Designing a minibinder against a Bacillota HTH-like domain-containing protein

One arginine stands out on the target, an HTH-like domain-containing protein from Bacillota: it meets backbone, acidic side chains and hydrophobic side chains of the starting 83-residue minibinder. Every structure and every effect on binding described here is computed, not measured.

Target sequence: MRSSYYDSKNKQESNRARENKELTEKIKEIHLKSSKRYGAPKIHEALKKASYVVSEKRVQRLMKKAGIRSIITKK

Starting binder: PPLYPHLTIRIRRRGGRYPVTIRPADEDLDAPTPERAIYDVIDVLLDLMAMGEFAGPPATVESPDADDPDVRTIMREVRRFLQ

Predicted starting complex, target first:
Amino acid sequence: MRSSYYDSKNKQESNRARENKELTEKIKEIHLKSSKRYGAPKIHEALKKASYVVSEKRVQRLMKKAGIRSIITKK
Amino acid sequence: PPLYPHLTIRIRRRGGRYPVTIRPADEDLDAPTPERAIYDVIDVLLDLMAMGEFAGPPATVESPDADDPDVRTIMREVRRFLQ
Repeated sequence: MRSSYYDSKNKQESNRARENKELTEKIKEIHLKSSKRYGAPKIHEALKKASYVVSEKRVQRLMKKAGIRSIITKK
Repeated sequence: PPLYPHLTIRIRRRGGRYPVTIRPADEDLDAPTPERAIYDVIDVLLDLMAMGEFAGPPATVESPDADDPDVRTIMREVRRFLQ
């Protein structure tokens, strides 16, 4: 960033954008630890246990963006 | 077709903070300033658009606190983004 005033005025990463990046990394970690079996509901519960405040729909969106799908087709 | 053909963006003033809900996308925001609220809402909308879940209009921007000048600023800037 070449001008801190200008950049902080016109180009400021939101807390939400930073949180999305962190959540995505945690989602990948949880998914892999489950041998790729966890879908969004179980990943959501694991994130809540780790003190993340996030909706299940947001988890679903982040998983879709990251290309993460459960290998389990159980209903 | 987009997953959310219509979004409702509801902006409130709670003390010195600006809670925002975006439905049915089920997003909840709680911003400490009007500027932060604008950035955070636009970031959610951009994420939804990038994922193909929202295509822009139609969307409703509403508030029970629309008399507050700062809430009006948030509403105006979010509506401007949506146009």

That arginine is the target's Arg61. The binder's Glu27, on strand 3, forms salt bridges with it and with target Arg16, while binder residues 24 to 26 make backbone hydrogen bonds. Binder helix 1 contributes Val44, Asp47, Leu48 and Met51. All mutations are in the binder, and each mutant is compared with the reference, the best design so far. Mutations carry forward only when a mutant becomes the reference.

1. Is Ala25Arg with Arg36Tyr predicted to strengthen or weaken binding? Weaken it. Loop residue Ala25 makes a backbone hydrogen bond to target Arg61, and Arg36, on helix 1, grazes target Asn15. An arginine beside Arg61 may be repelled, but the mutant cannot be placed reliably and neither mutation is isolated.

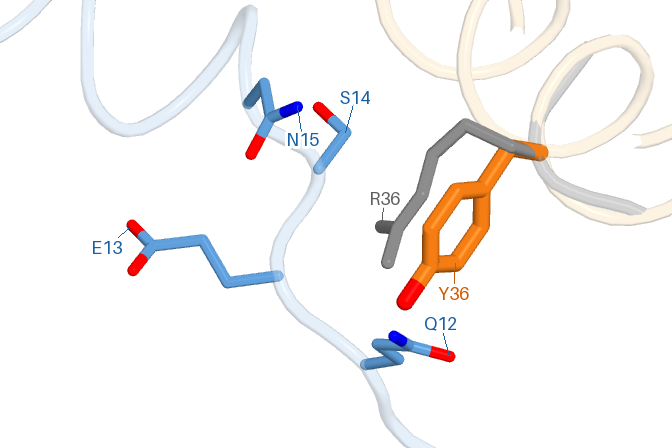
Arg36Tyr overlaid on the reference pose, with the old side chain gray, the new one orange and target Gln12 to Asn15 blue. These views use one predicted model apiece and draw its polar contacts as dashes; the text follows the consensus of the predictions, so the two can differ.

2. Which direction does predicted binding move with Glu27Asp? Nowhere; it stays about flat. Aspartate keeps the charge that pairs with target Arg16 and Arg61 but has less reach. The pose is too uncertain to show whether those salt bridges survive.

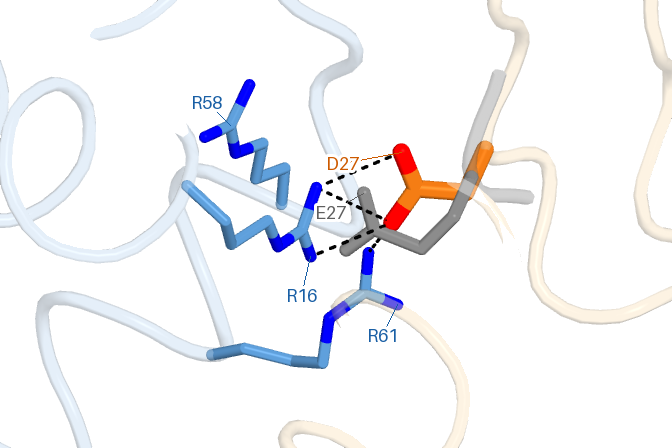
Glu27Asp with target Arg16, Arg58 and Arg61.

3. True or false: Tyr4Glu with Asp47Glu strengthens predicted binding? False; it is essentially unchanged. Glu47 keeps the hydrogen bond to target Asn20 and adds a salt bridge to Arg16. Loop position 4 loses its faint contact with target Lys57 and Arg61, and the pose shifts, so gain and loss may cancel.

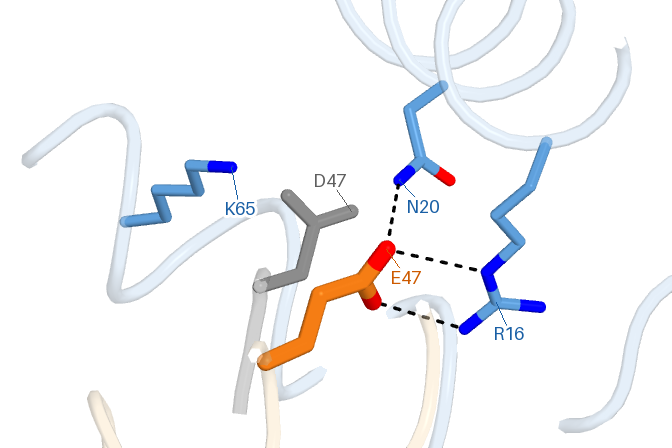
Asp47Glu with target Arg16, Asn20 and Lys65.

4. Is Val44Ala favourable or unfavourable for binding? Neither; it looks neutral in the prediction. Val44 rests against target Arg16, and its extra bulk seems dispensable, although the alanine mutant has no dependable pose.

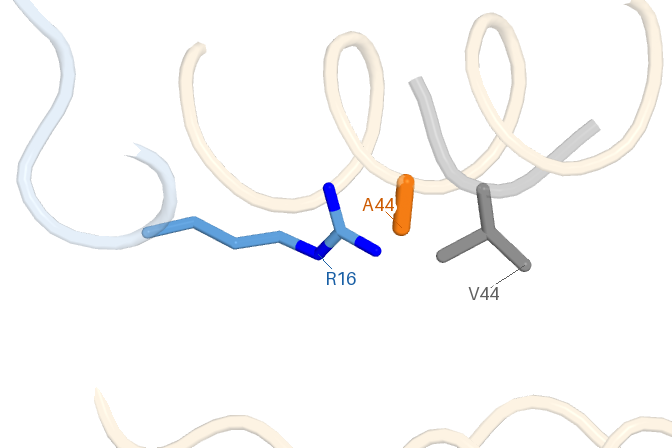
Val44Ala beside target Arg16.

5. Is Asp43Glu with Asp67Ala expected to strengthen or weaken binding? Neither; predicted binding stays about the same. On helix 1, Asp43 skims target Ser14, and the longer glutamate adds only glancing contact with Asn15 and Arg16. Loop position 67 has no lasting target contact in either form.

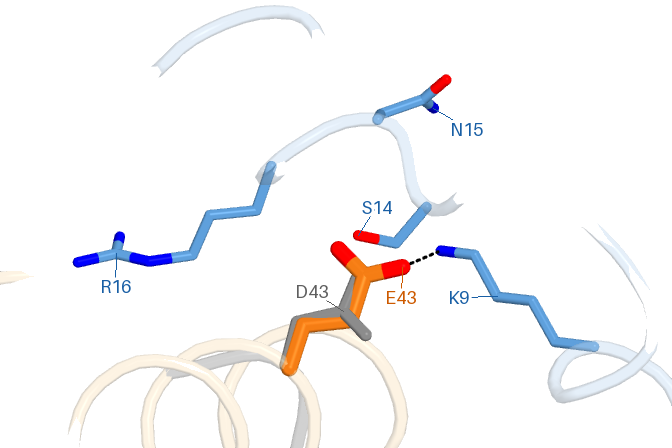
Asp43Glu near target Ser14, Asn15 and Arg16, with the old binder overlaid on the new pose.

6. Where does predicted binding go with Arg36Leu and Glu53Asp? It stays roughly level. Position 36 still grazes target Asn15, while the shortened loop residue 53 largely withdraws from target Arg61. New contacts, including a salt bridge from Glu27 to target Arg58, may offset the lost hydrogen bond between Asp47 and target Asn20.

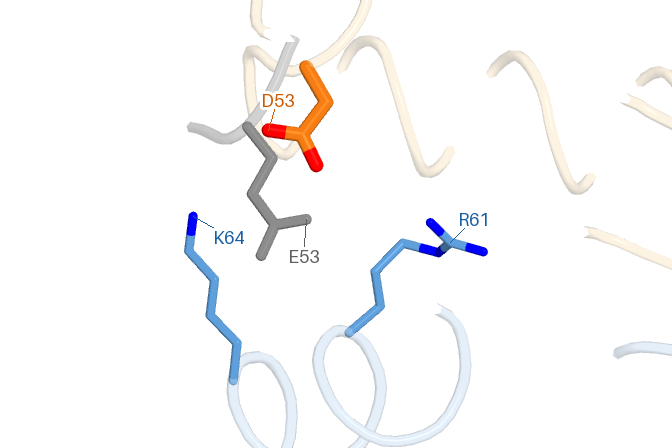
Glu53Asp with target Arg61 and Lys64.

7. True or false: Val44Asn with Asp47Tyr strengthens binding? False; predicted binding gets weaker. The valine lying against target Arg16 turns polar, and the acid bonded to target Asn20 becomes a bulky, neutral ring. Either could suit this basic surface poorly, but no trustworthy pose emerges to tell.

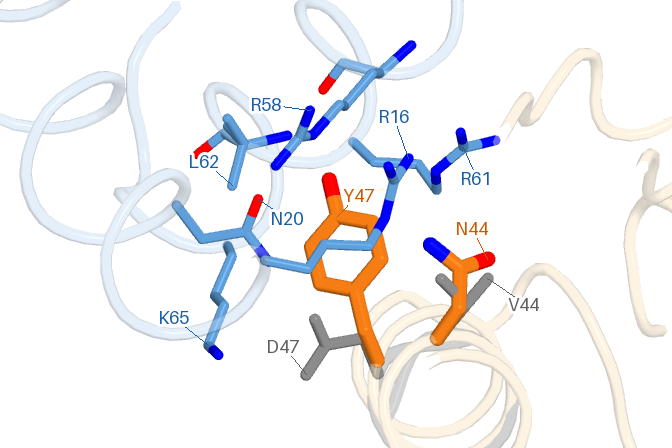
Val44Asn and Asp47Tyr overlaid on the reference pose, near target Arg16, Asn20, Arg61 and Lys65.

8. Is Arg36Glu with Asp47Glu favourable or unfavourable? Favourable for predicted binding, and this mutant becomes the reference. Glu36 hydrogen-bonds to target Asn15, which arginine only brushes. Glu47 again reaches target Arg16 while holding Asn20, and Met51 gains contact with target Lys64. Since Asp47Glu brings no net gain in mutant 3, reversing the charge at 36 or keeping Tyr4 may matter.

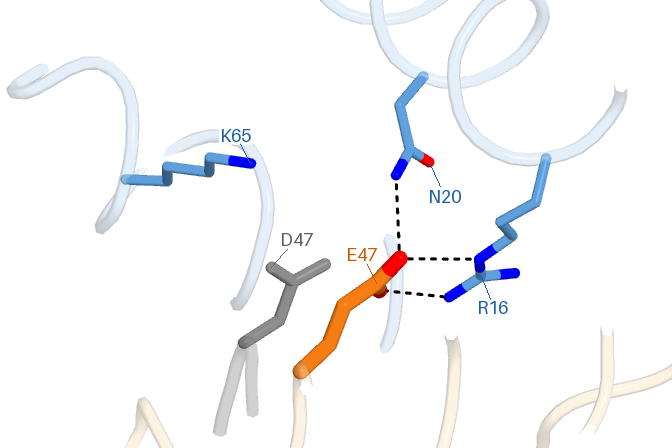
Asp47Glu with target Arg16, Asn20 and Lys65.

9. Is Glu35Arg with Val44Ala predicted to strengthen or weaken binding? Strengthen it, and both join the reference. Helix position 35 makes no stable target contact either way, and Ala44 still lies against target Arg16. That arginine now also meets binder Leu29 and trades packing for a salt bridge with binder Asp43, while Glu47 gains a bridge to target Arg61. Alanine may make room for this rearrangement, but it is neutral alone in mutant 4, so the credit is unresolved.

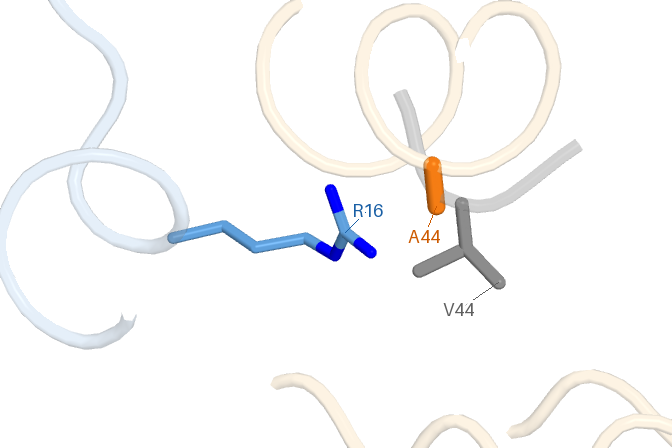
Val44Ala beside target Arg16.

10. Which direction does predicted binding move with Leu29Val and Leu48Ile? Sharply downward. On strand 3, the shorter Val29 loses target Arg16, and Ile48 hardly reaches target Arg61, which leucine lies against. Salt bridges from binder Asp26, Asp43 and Glu47 also go, despite some new contacts elsewhere. The leucines plausibly hold the arginines in place for their acidic partners.

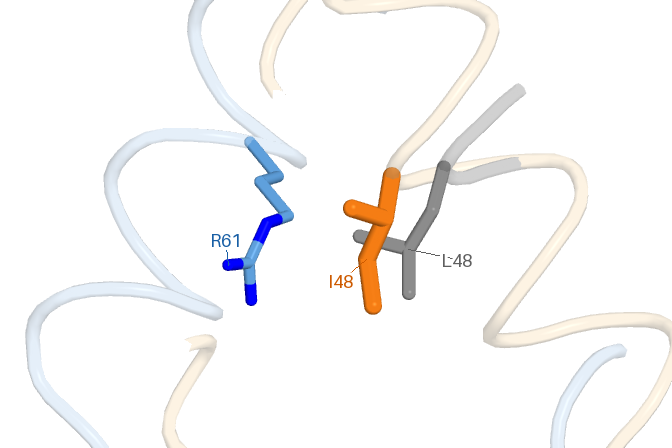
Leu48Ile beside target Arg61.

11. True or false: Glu27Val with Leu46Lys strengthens binding? False; it is predicted to weaken. Valine cannot make Glu27's salt bridges to target Arg16 and Arg61, and neighbouring backbone hydrogen bonds to target Ser55 and Lys57 vanish. Helix position 46 goes from grazing target Arg2 to hydrogen-bonding with target Tyr6, apparently too little to compensate.

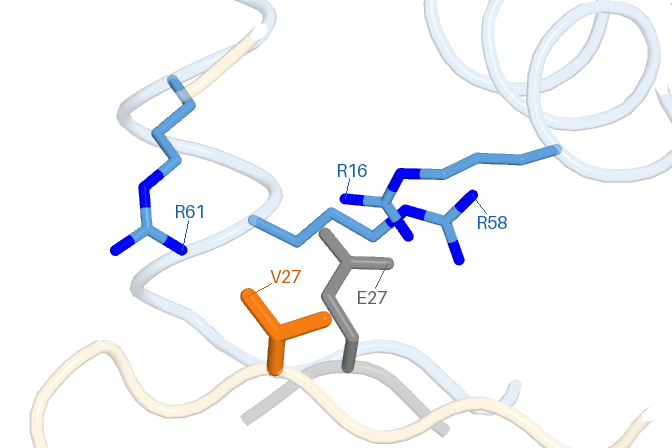
Glu27Val with target Arg16, Arg58 and Arg61.

12. Is Met51Leu favourable or unfavourable for binding? Favourable in the prediction, so Leu51 enters the reference. Both side chains sit against target Arg61, Lys64 and Lys65, so the contacts do not explain the gain. Perhaps the less flexible leucine settles more readily onto their hydrocarbon stems.

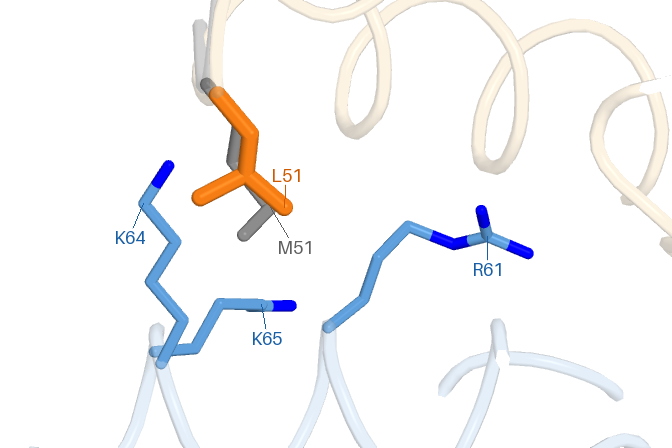
Met51Leu with target Arg61, Lys64 and Lys65.

13. Is Glu36Arg with Glu47Asp predicted to strengthen or weaken binding? Weaken it greatly. The shorter Asp47 keeps salt bridges to target Arg16 and Lys65 but loses Arg61 and Asn20. Arg36 leans on target Asn15, which Glu36 only skims in this reference, yet brings positive charge toward a basic target. Either reversal could contribute.

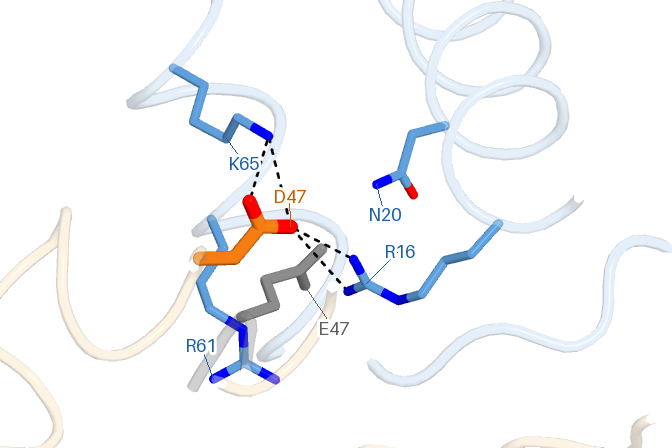
Glu47Asp with target Arg16, Asn20, Arg61 and Lys65.

14. Which way does predicted binding move with Tyr39Glu and Glu53Asp? Upward, and the reference takes both. Helix position 39 gives up packing against target Gln12 for a light touch on Ser14, while position 53 moves its salt bridge from target Arg61 to Lys64. The added negative charge or the new pairing may help, though Glu53Asp brings no net gain in mutant 6.

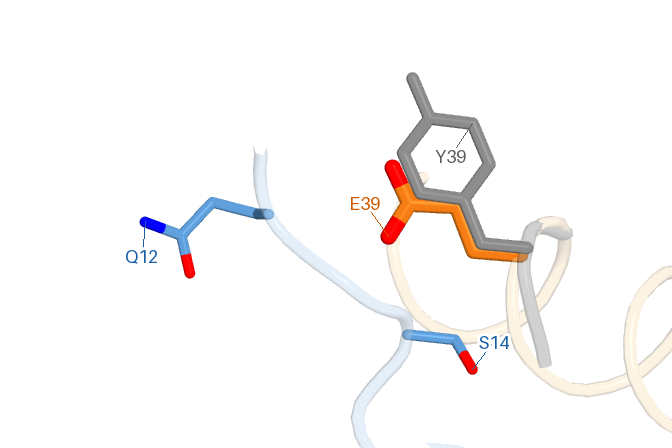
Tyr39Glu with target Gln12 and Ser14.

15. True or false: Leu29Trp with Leu51Asp strengthens binding? False; predicted binding gets much weaker, and no reliable pose remains. Tryptophan may be too large for Leu29's place against target Arg16. Aspartate, despite its complementary charge, lacks the nonpolar surface that Leu51 offers target Arg61, Lys64 and Lys65.

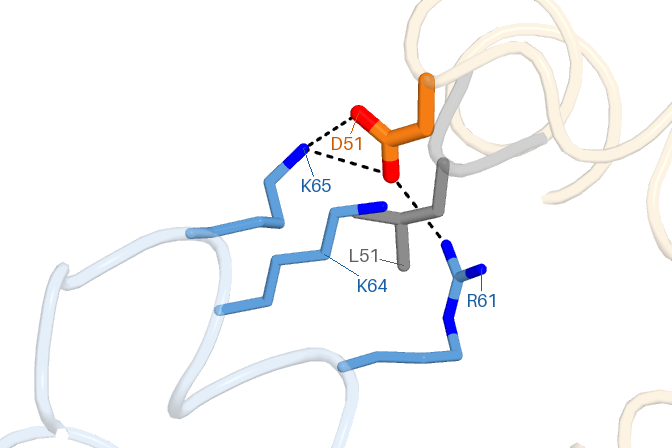
Leu51Asp with target Arg61, Lys64 and Lys65.

16. Is Glu27Asp with Glu47Asn favourable or unfavourable? Strongly unfavourable for predicted binding, with the binder's placement left uncertain. Both glutamates pair with target Arg16 and Arg61, and Glu47 also holds target Lys65 and Asn20. Glu27Asp alone is neutral in mutant 2, which points toward the lost charge at 47, although the background now differs.

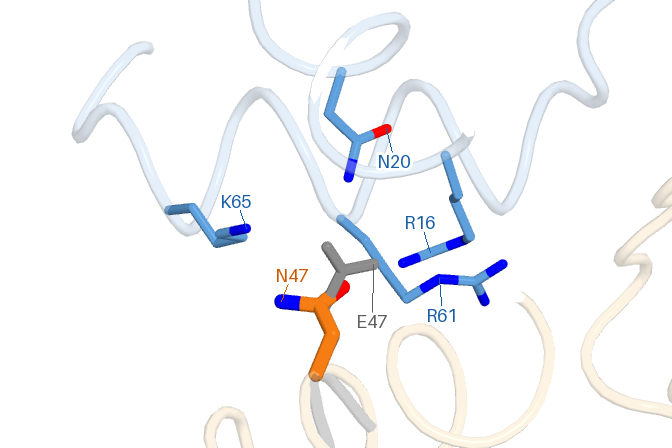
Glu47Asn overlaid on the reference pose, near target Arg16, Asn20, Arg61 and Lys65.

17. Is Glu39Gln with Leu48Met expected to strengthen or weaken binding? Neither; predicted binding hardly changes. Position 39 stays peripheral, brushing target Ser14 and now Tyr6, so its charge seems inessential. Methionine preserves leucine's packing against target Arg61, unlike the isoleucine of mutant 10.

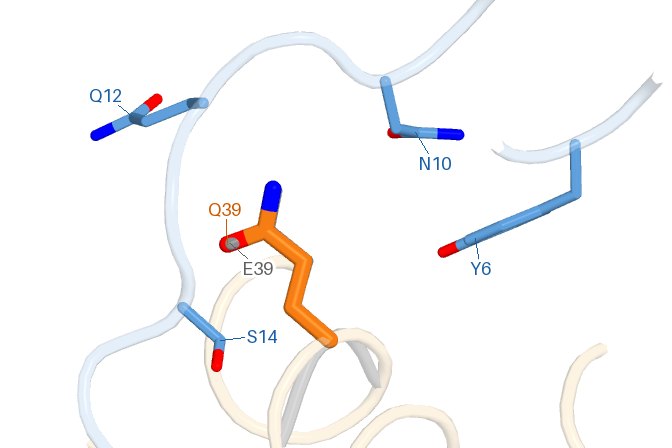
Glu39Gln near target Tyr6, Gln12 and Ser14, with the old binder overlaid on the new pose.

18. Which direction does predicted binding move with Glu36Asn and Leu51Met? Downward. Asn36 hydrogen-bonds to target Asn15, as Glu36 does here, but carries no charge. Met51 keeps the same packing partners yet lacks Leu51's backbone hydrogen bond to target Lys64. This fits the preference for leucine in mutant 12, though position 36 may contribute.

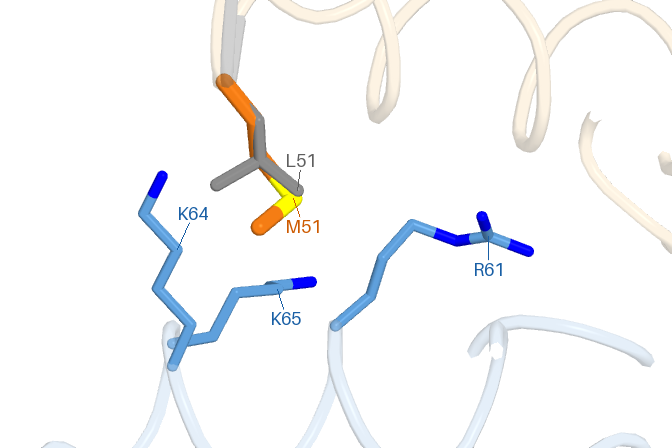
Leu51Met near target Arg61, Lys64 and Lys65, with the old binder overlaid on the new pose.

The best design overall is mutant 14, which carries Glu35Arg, Arg36Glu, Tyr39Glu, Val44Ala, Asp47Glu, Met51Leu and Glu53Asp. It is predicted to bind far better than the start, with a confidently modelled interface.

Final binder: PPLYPHLTIRIRRRGGRYPVTIRPADEDLDAPTPREAIEDVIDALLELMALGDFAGPPATVESPDADDPDVRTIMREVRRFLQ

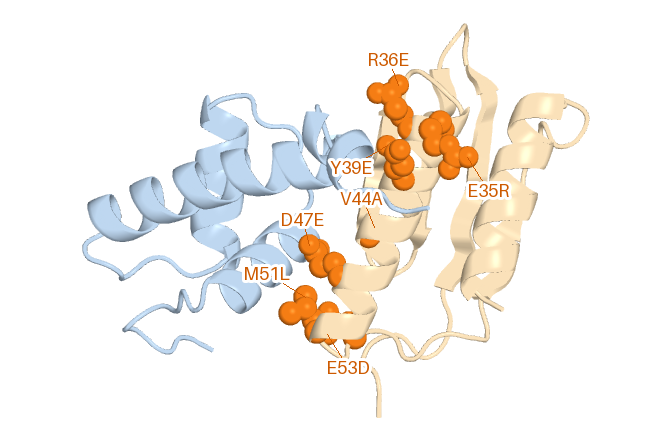
The final complex, with the target pale blue, the binder pale orange and side chains that differ from the start as orange spheres.

The predictions favour a binder that meets target Arg16 and Arg61 with both acids and nonpolar packing. Glutamate at binder position 47 reaches both arginines, plus target Lys65 and Asn20. An acid at 27 engages the same arginines from the strand, beside the backbone hydrogen bonds of residues 24 to 26. Binder Asp26, Asp43 and Asp53 add salt bridges, while Glu36 and Asp40 supply hydrogen bonds around target Asn15. For packing, the favoured binder residues are leucine at 29 and 51, leucine or methionine at 48, and a small nonpolar residue at 44.

The warnings come from paired mutations, so individual blame is tentative. The predictions argue against arginine at 25 or 36, removing the charge at 27 or 47, shortening Glu47, resizing Leu29, isoleucine at 48, and polar residues at 44 or 51. Even on this basic surface, an acid appears to be no substitute for a well-placed leucine.